How an antibody fits an ABC transporter domain from Streptomyces: fifteen-residue patches, loops and single side chains

The surface this antibody covers is made of short helical stretches and the loops between them, with acidic, basic and greasy patches lying close together. The target is an ATP-binding cassette domain-containing protein from Streptomyces, and the binder is an antibody Fv, a heavy and a light variable domain. Every structure and every outcome described here is computed; none has been measured in a laboratory.

Target sequence: MSRSRTNVEHLKRTNLGHLRRLRHPLAARRRSLPAPVPAGSPLAEVRGLHVRLGQREVLAGVGLAARAGEVLALVGPNGAGKSTLLAVLAADLPPDQGEVRIDGRHAHEWSAPELALRRAVLPQAAALAFPFPVEEVVRMGRAPWAGTPLEDEDERAVAAAMAATEVTAFAGRPFSALSGGERARVALARVLAQRAPLLLLDEPTAALDLR
Starting binder, heavy then light chain: VH: QVQLQESGAELVRPGASVKLSCKASGYDFTSRSLNWVKQRPGQGLEWIGNINPRYGGTNYNQKFKDKATLTVDKSSNTAYIQLSSPTSEDSAVYYCTRFGSGNEYWGQGTTLTVSA VL: DIQLTQSPALMSASPGEKVTMTCSASSSVYYFYWYQQKPRSSPKPWIYLASKLASGVPARFSGSGSGTSYSLTISSMEAEDAATYYCQQVYSYETTFGGGTKLELK

Folding the sequences together gives this model.
Amino acid sequence: MSRSRTNVEHLKRTNLGHLRRLRHPLAARRRSLPAPVPAGSPLAEVRGLHVRLGQREVLAGVGLAARAGEVLALVGPNGAGKSTLLAVLAADLPPDQGEVRIDGRHAHEWSAPELALRRAVLPQAAALAFPFPVEEVVRMGRAPWAGTPLEDEDERAVAAAMAATEVTAFAGRPFSALSGGERARVALARVLAQRAPLLLLDEPTAALDLR
Amino acid sequence: QVQLQESGAELVRPGASVKLSCKASGYDFTSRSLNWVKQRPGQGLEWIGNINPRYGGTNYNQKFKDKATLTVDKSSNTAYIQLSSPTSEDSAVYYCTRFGSGNEYWGQGTTLTVSA
Amino acid sequence: DIQLTQSPALMSASPGEKVTMTCSASSSVYYFYWYQQKPRSSPKPWIYLASKLASGVPARFSGSGSGTSYSLTISSMEAEDAATYYCQQVYSYETTFGGGTKLELK
């Protein structure tokens, strides 16, 4: 399977801004909606991935496929390259070698709006500059769908996401007034409200313990 | 009940900018985008564009990007379409509509006549 | 830019006849709709998501199709069904309509 033996404790922000500039001019004009996804369809595929951060090769020869209707867990010690692999799968970090496909296309062929409809990413930490109510924070997950007929699902998607993460009772509270655990659950609710076919969750244990 | 009430018929001279309105009621105005559709007499339907009142974002049919400007006023629950430099080709019925999957609503249409 | 071609542009049917009209897309689409329009009226939602009837639409109507080929069928023509029918698709944030099929009572 994977050769994720490298230590990734020192993952740093990459120069994604440069690669985004190259991607944005070509892809910014396309805003295609995702097709309905049958169970078992490949949503993301990686082959022969090699990623170097600095002088260390943190991923070497990695391959996997994530399919609709499946949960794929990446397990291993801290520093094994899990967050690096998630960043590659999210199309946020280009690999040095290998291939990444999302929804049947090479990752670099998707624009940022198109990616937002196809995958959702739970970051390890998020900060909001203003004290928004919890419900509005969760509703931000619906922004990629704005202007489409699928806006008619927004209320159901927000309500279901809040129920699943047990944050419905907080709907009117400012996000800034929440504890760290409560903020983690609200962040997960926003990701779930996005209803992308692919979810990429980095260390989601605090939010998942709610079940 | 959801209603989309459009402004009354307009007669304008070529080149005189015109602004048509669509007042929404019966739902949260910011919850759904409003679309504008053109229909010339005896012709089919053309999508002009839409605007999302919550985020302010717009999408335009390339054909109309230099012709039409879509705006909203959240305080009055009203959407607007402004047509620049109208010509006889702009004479049509203009509909505002809320698309969806089983919950679409259409305004009654505003007839615009551009007469030399 | 997805083109929708409706066929036929004009047709007529006697009461009781089965009516079928088609809409072809230049490439595959997923979000597909039909509208009925009578003179001096706005279009009315008729069929959504290719096959689901809008509220108030008689059960004699049905819709089918996928990919590039869609149809609207009336199992038994009634006088009130005379109208122009438009198909619509949503591929991106943009949408397009077909040119319409005018259905007249024979």

Binder residues carry the prefix H: or L: and are numbered straight along each chain; residues without a prefix belong to the target. In the starting pose, H:R32 lies against the acidic E151 and D152, while H:S33 and H:N50 hydrogen-bond to the backbone of G147. H:R54 forms a salt bridge with E136. The light chain lays tyrosines along the loop from R31 to P36 and near P144 and T148. Each mutant below is compared with the running best at that point.

What happens if H:Y55F and L:S92G are made together? H:Y55 packs on A143 and A146, and L:S92 only grazes R31, S32 and L33. The mutant ranks higher in silico and becomes the running best. H:F55 now packs on M140 and R142 as well as the two alanines, and L:G92 pairs backbone to backbone with R31. Losing a hydroxyl probably suits the greasy part of this patch, though the two edits are not separated.

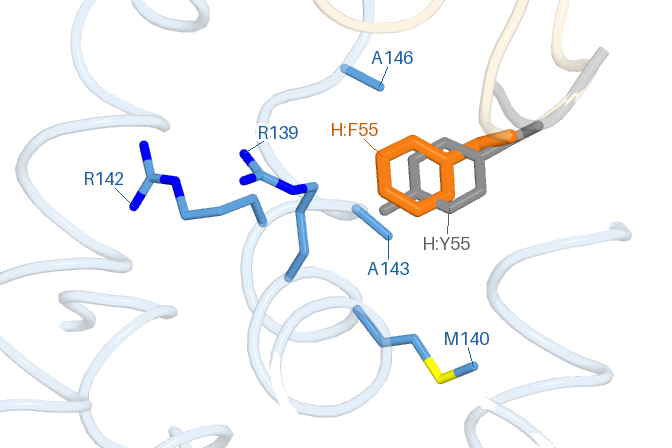
Close-up of H:Y55F, the old binder laid onto the new pose, with the old side chain gray, the new one orange and target residues R139, M140, R142, A143 and A146 blue. In every panel, a dashed line is a polar contact in that particular model; the text goes by what most predictions agree on, which may be fewer bonds.

Next come H:R54M and L:Y30R. H:R54 bridges to E136 and packs on R139, despite sharing its charge; L:Y30 packs on A35 and P36. Does the exchange pay? The mutant underperforms in silico, and the running best stays. H:M54 still packs on R139 but has no charge to offer E136, a likely cost. L:R30 hydrogen-bonds to the backbone of P34, and H:R32 gains salt bridges with D152 and E155, yet these gains do not rescue the pair.

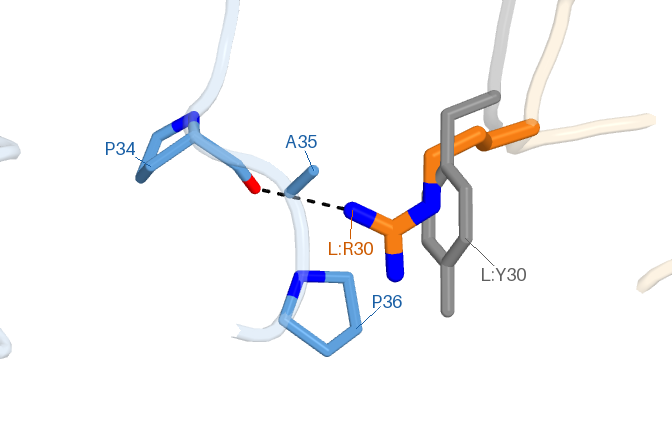
Close-up of L:Y30R with target residues P34, A35 and P36.

Suppose H:R54 becomes proline instead, alongside H:G100P. The arginine has the same contacts with E136 and R139 as before, and H:G100 lightly touches P149 and D152. This mutant is far less likely to bind, by the model, and is set aside. No trustworthy placement emerges, so its new contacts cannot be read. Proline cannot carry the arginine's charge, and it is also rigid, so either edit may be to blame.

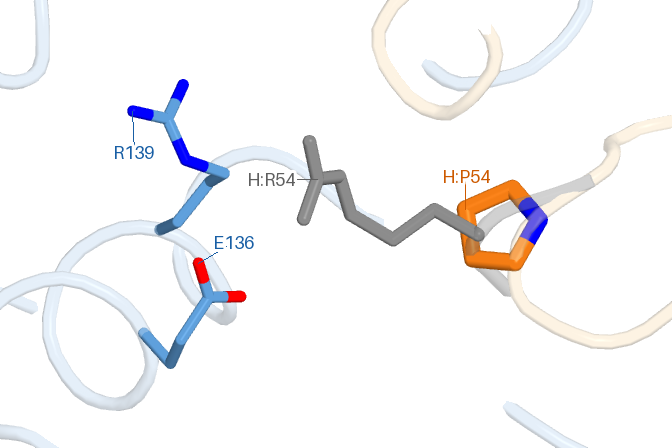
Close-up of H:R54P, the mutant laid onto the earlier design's pose, with target residues E136 and R139.

Can the light chain give up two tyrosines, through L:Y33L and L:Y91D? L:Y33 merely brushes P149, while L:Y91 packs on R31 and S32. Predicted affinity is essentially unchanged, so the running best is kept. L:D91 still packs on S32, and L:L33 makes no lasting contact. Elsewhere, H:R32 gains a salt bridge with D152 while H:F99 lets go of P149; such gains and losses may roughly cancel.

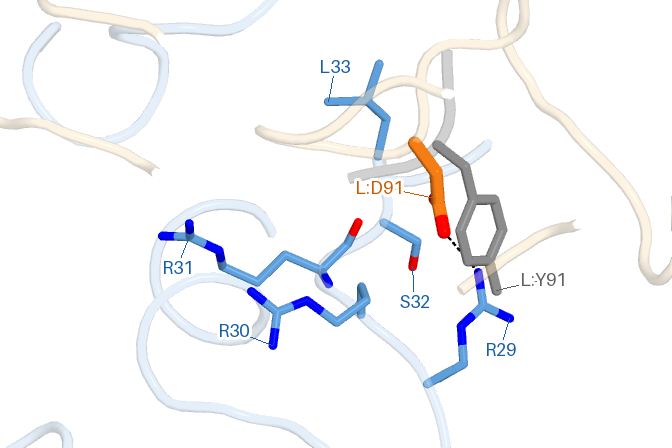
Close-up of L:Y91D with target residues R29, R30, R31, S32 and L33.

What if both a polar and a tiny residue give way to greasy bulk, with H:N50L and L:G92W? H:N50 hydrogen-bonds to the backbone of G147, and L:G92 pairs through its backbone with R31. The combination is computed to be strongly unfavorable, and the running best stands. The model finds no pose it can trust. Leucine cannot replace the asparagine's side-chain hydrogen bond, and tryptophan is far larger than glycine; both are plausible causes.

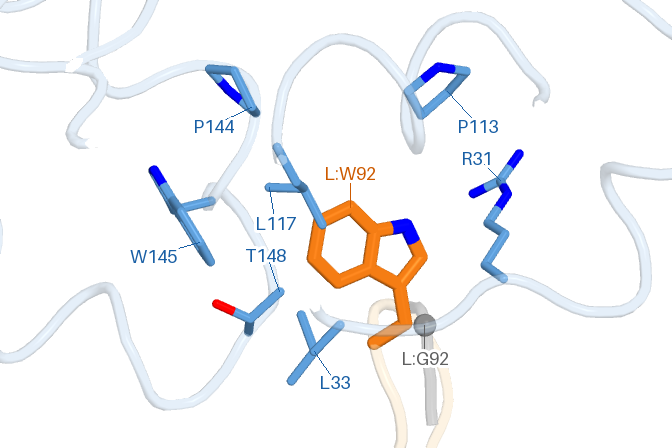
Close-up of L:G92W with target residues R31, L33, P113, L117, P144, W145 and T148.

Would a smaller aromatic at that light-chain position do better, in L:G92Y with L:Y30L? L:G92 still has its backbone pairing with R31, and L:Y30 packs on A35 and P36. The mutant ranks lower, and the running best is unchanged. The whole binder shifts. L:Y92 packs on R31, L33, L117 and T148, and L:L30 on L33, but L:Y31 loses its hydrogen bond to the backbone of P34 and H:F99 leaves P149. More contact at one residue may have been bought by disturbing its neighbors.

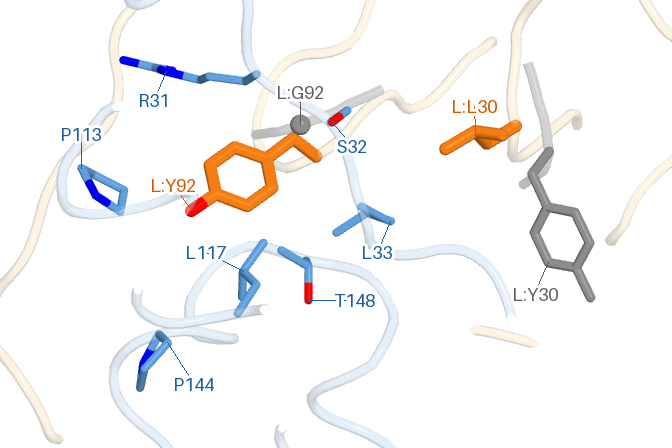
Close-up of L:G92Y and L:Y30L with target residues R31, S32, L33, P113, L117, P144 and T148.

Now consider H:R32V and L:Y30I. H:R32 packs on the acidic pair E151 and D152; L:Y30 again packs on A35 and P36. How much does this cost? A great deal: the mutant is far less likely to bind, by the model, and is not carried forward. No reliable pose remains to inspect. Valine has no positive charge to set against the acids, which is a likely part of the loss, though L:Y30I may contribute.

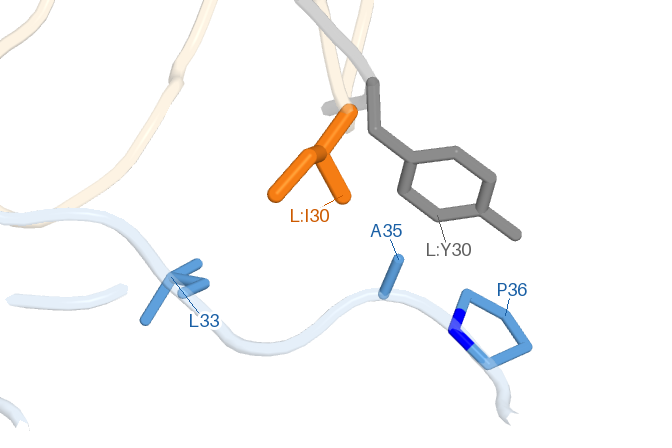
Close-up of L:Y30I with target residues L33, A35 and P36.

L:Y30R returns, this time with L:T95R. The tyrosine packs on A35 and P36, and L:T95 has no lasting contact with the target. Does arginine fare differently in this company? The mutant outperforms the running best in silico and replaces it. L:R30 hydrogen-bonds to the backbone of L33, while L:R95 just grazes P149. H:R32 now bridges to D152 and E155, and H:N59 hydrogen-bonds to R31. The added positive charge may suit the nearby acidic patch, but the contacts do not say which arginine matters more.

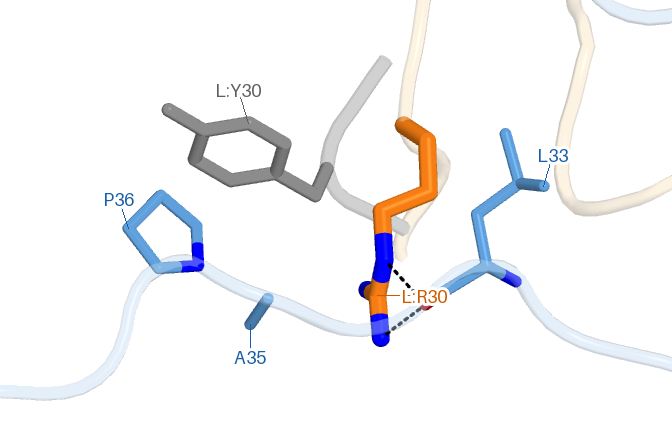
Close-up of L:Y30R with target residues L33, A35 and P36.

If arginine is welcome at L:30, is it welcome next door? The edits are L:Y31R and L:Y91F. L:Y31 packs on P149 and L:Y91 on S32. Predicted affinity is far lower, and the running best holds. L:R31 packs on D152 and forms a salt bridge with it, but the binder adopts a different pose and L:F91 has no lasting contact. One new charge pair evidently does not make up for the changed arrangement, whose cause the contacts leave open.

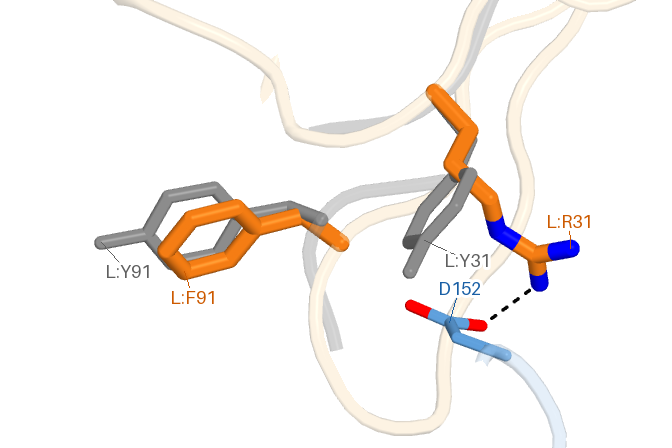
Close-up of L:Y31R and L:Y91F, the old binder laid onto the new pose, with target residue D152.

The next mutant joins H:S33H to L:Y93R. H:S33 hydrogen-bonds to E151 through both side chain and backbone, and to the backbone of G147. L:Y93 packs on R31, L117 and T148 and hydrogen-bonds to the backbone of P144. Can larger or charged residues stand in? The result is computed to be highly unfavorable, so the running best remains, and no dependable pose appears. Histidine is bulkier than serine, and arginine puts a positive charge near R31; either could hurt.

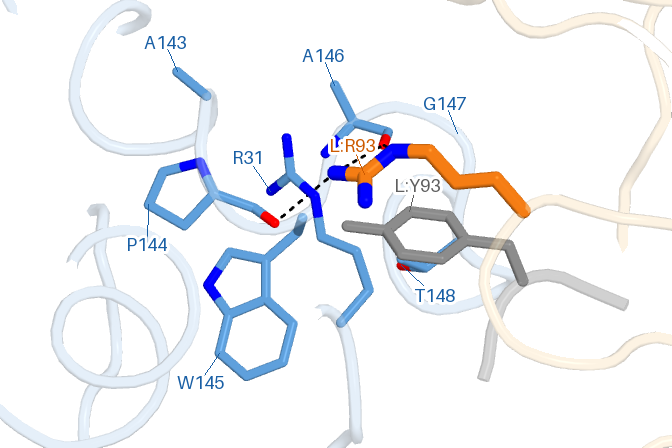
Close-up of L:Y93R with target residues R31, A143, P144, W145, A146, G147 and T148.

What about a gentler edit at L:93, Y93F, made while L:R30 reverts to tyrosine? L:R30 hydrogen-bonds to the backbone of L33, and L:Y93 has the contacts just described. The mutant is less likely to bind, by the model, and is dropped. L:F93 keeps its packing on R31, L117 and T148 but loses the hydrogen bond to P144, as expected without a hydroxyl. L:Y30 finds no lasting contact, so both edits give something up.

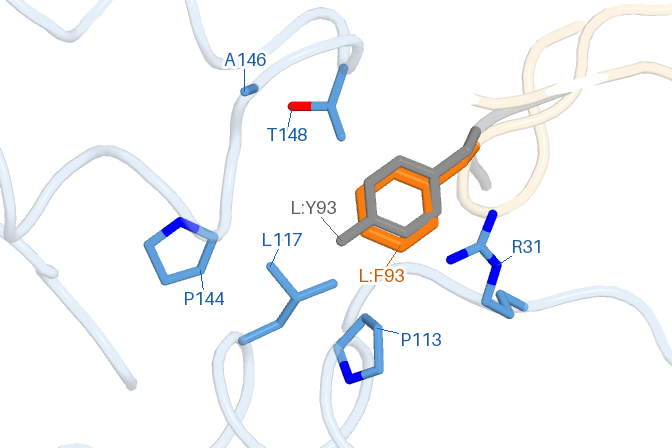
Close-up of L:Y93F with target residues R31, P113, L117, P144, A146 and T148.

Does another positive charge near the acids help? H:S101K is tried with L:S27A. H:S101 hydrogen-bonds through its backbone to D152, and L:S27 has no lasting contact. In silico the mutant is level with the running best, which is retained. H:K101 keeps the backbone bond, packs on D152 and adds a salt bridge with E153, while L:A27 still touches nothing lastingly. The contacts alone do not explain why the extra bridge brings no predicted gain.

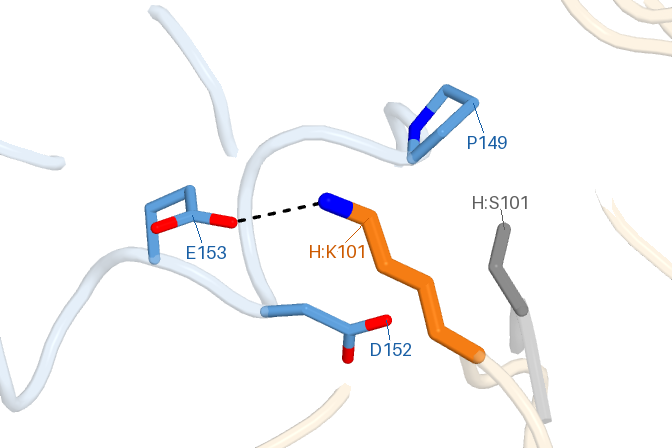
Close-up of H:S101K with target residues P149, D152 and E153.

H:S33H comes back with H:N50I. Both original residues hydrogen-bond to the backbone of G147, and H:S33 also holds E151. Can the site bear both changes? The mutant ranks far lower, the running best survives, and the model offers no credible pose. Isoleucine cannot make the asparagine's polar contact, and histidine takes more room than serine, so the loss plausibly reflects size and polarity together.

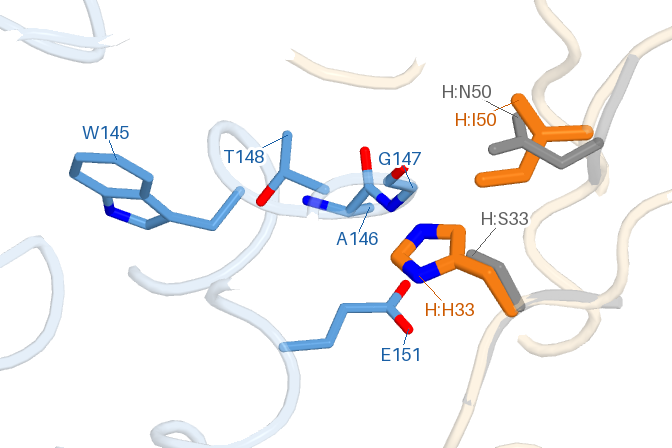
Close-up of H:S33H and H:N50I, the mutant laid onto the earlier design's pose, with target residues W145, A146, G147, T148 and E151.

Then L:Y31F is paired with L:G92D. L:Y31 packs on P149, and L:G92 lightly touches R31, S32, L33 and T148. Is anything gained? Predicted affinity barely moves, so the running best stays. L:F31 packs on P149 and L150, and L:D92 on R31 and L33, but H:R32 loses its bridge to E155 and H:N59 its bond to R31. These changes may offset one another.

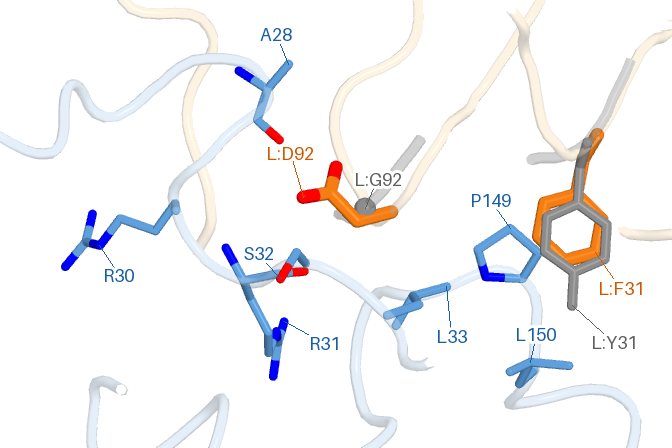
Close-up of L:G92D and L:Y31F with target residues A28, R30, R31, S32, L33, P149 and L150.

Finally, H:S31T and H:R32P alter neighboring residues. H:S31 grazes E155; H:R32 packs on E151 and bridges to D152 and E155. What follows? The mutant is computed to be unfavorable, and the running best is kept. H:T31 grazes D154 and E155, while H:P32 only brushes E151. The lost positive charge is the likeliest reason, although the threonine is not tested alone.

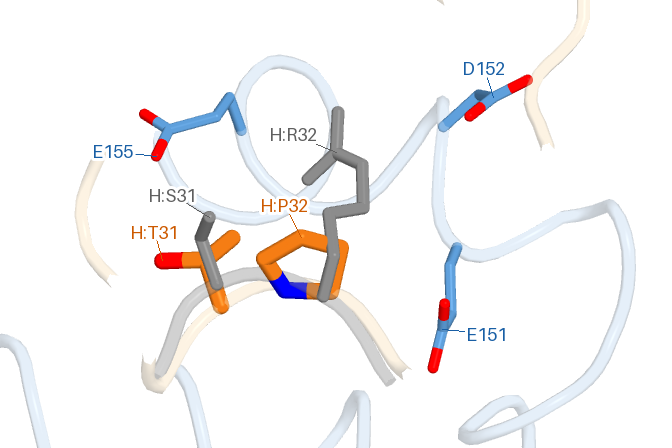
Close-up of H:R32P and H:S31T with target residues E151, D152 and E155.

The overall best is therefore the design carrying H:Y55F, L:S92G, L:Y30R and L:T95R. It ranks far higher than the start in silico, with moderate confidence in its modelled interface.

Final binder, heavy then light chain: VH: QVQLQESGAELVRPGASVKLSCKASGYDFTSRSLNWVKQRPGQGLEWIGNINPRFGGTNYNQKFKDKATLTVDKSSNTAYIQLSSPTSEDSAVYYCTRFGSGNEYWGQGTTLTVSA VL: DIQLTQSPALMSASPGEKVTMTCSASSSVRYFYWYQQKPRSSPKPWIYLASKLASGVPARFSGSGSGTSYSLTISSMEAEDAATYYCQQVYGYERTFGGGTKLELK

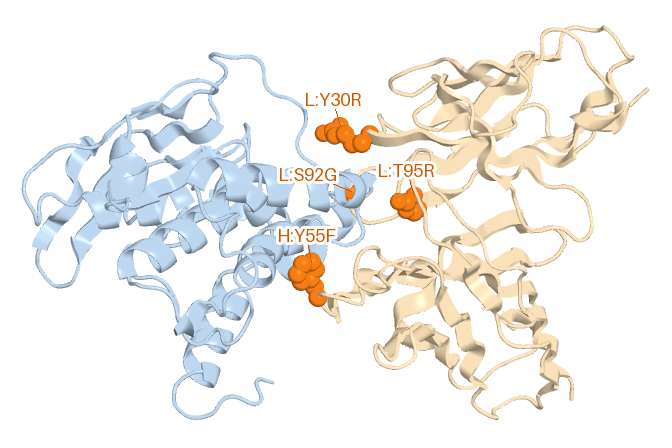
The whole final complex, with the target pale blue, the binder pale orange and the side chains that differ from the start shown as orange spheres.

What do the predictions favor against this target? First, a positive charge at H:32, facing E151, D152 and E155: valine and proline both lose there, each with a companion edit. H:R54, beside E136, looks similar, since methionine and proline also lose in pairs. Second, small or polar side chains at H:33 and H:50, where the backbone of G147 is within reach; histidine at the first and leucine or isoleucine at the second appear only in mutants that fall far behind. Third, an aromatic at H:55 over M140, R142, A143 and A146, with phenylalanine belonging to a favorable pair.

On the light chain, the predictions favor tyrosine at L:93, which combines packing with a hydrogen bond to the backbone of P144; phenylalanine and, more severely, arginine sit in losing pairs. Arginine at L:30 wins beside L:T95R but loses beside H:R54M, so its value depends on what accompanies it. At L:92, glycine is the safe choice and aspartate is tolerated, while tyrosine and tryptophan are best avoided. L:31 accepts phenylalanine, but arginine there accompanies a changed pose and a large loss. Extra charge is no guarantee, as H:S101K shows. Because every mutant combines two edits, these remain leads for single-edit tests, not settled rules.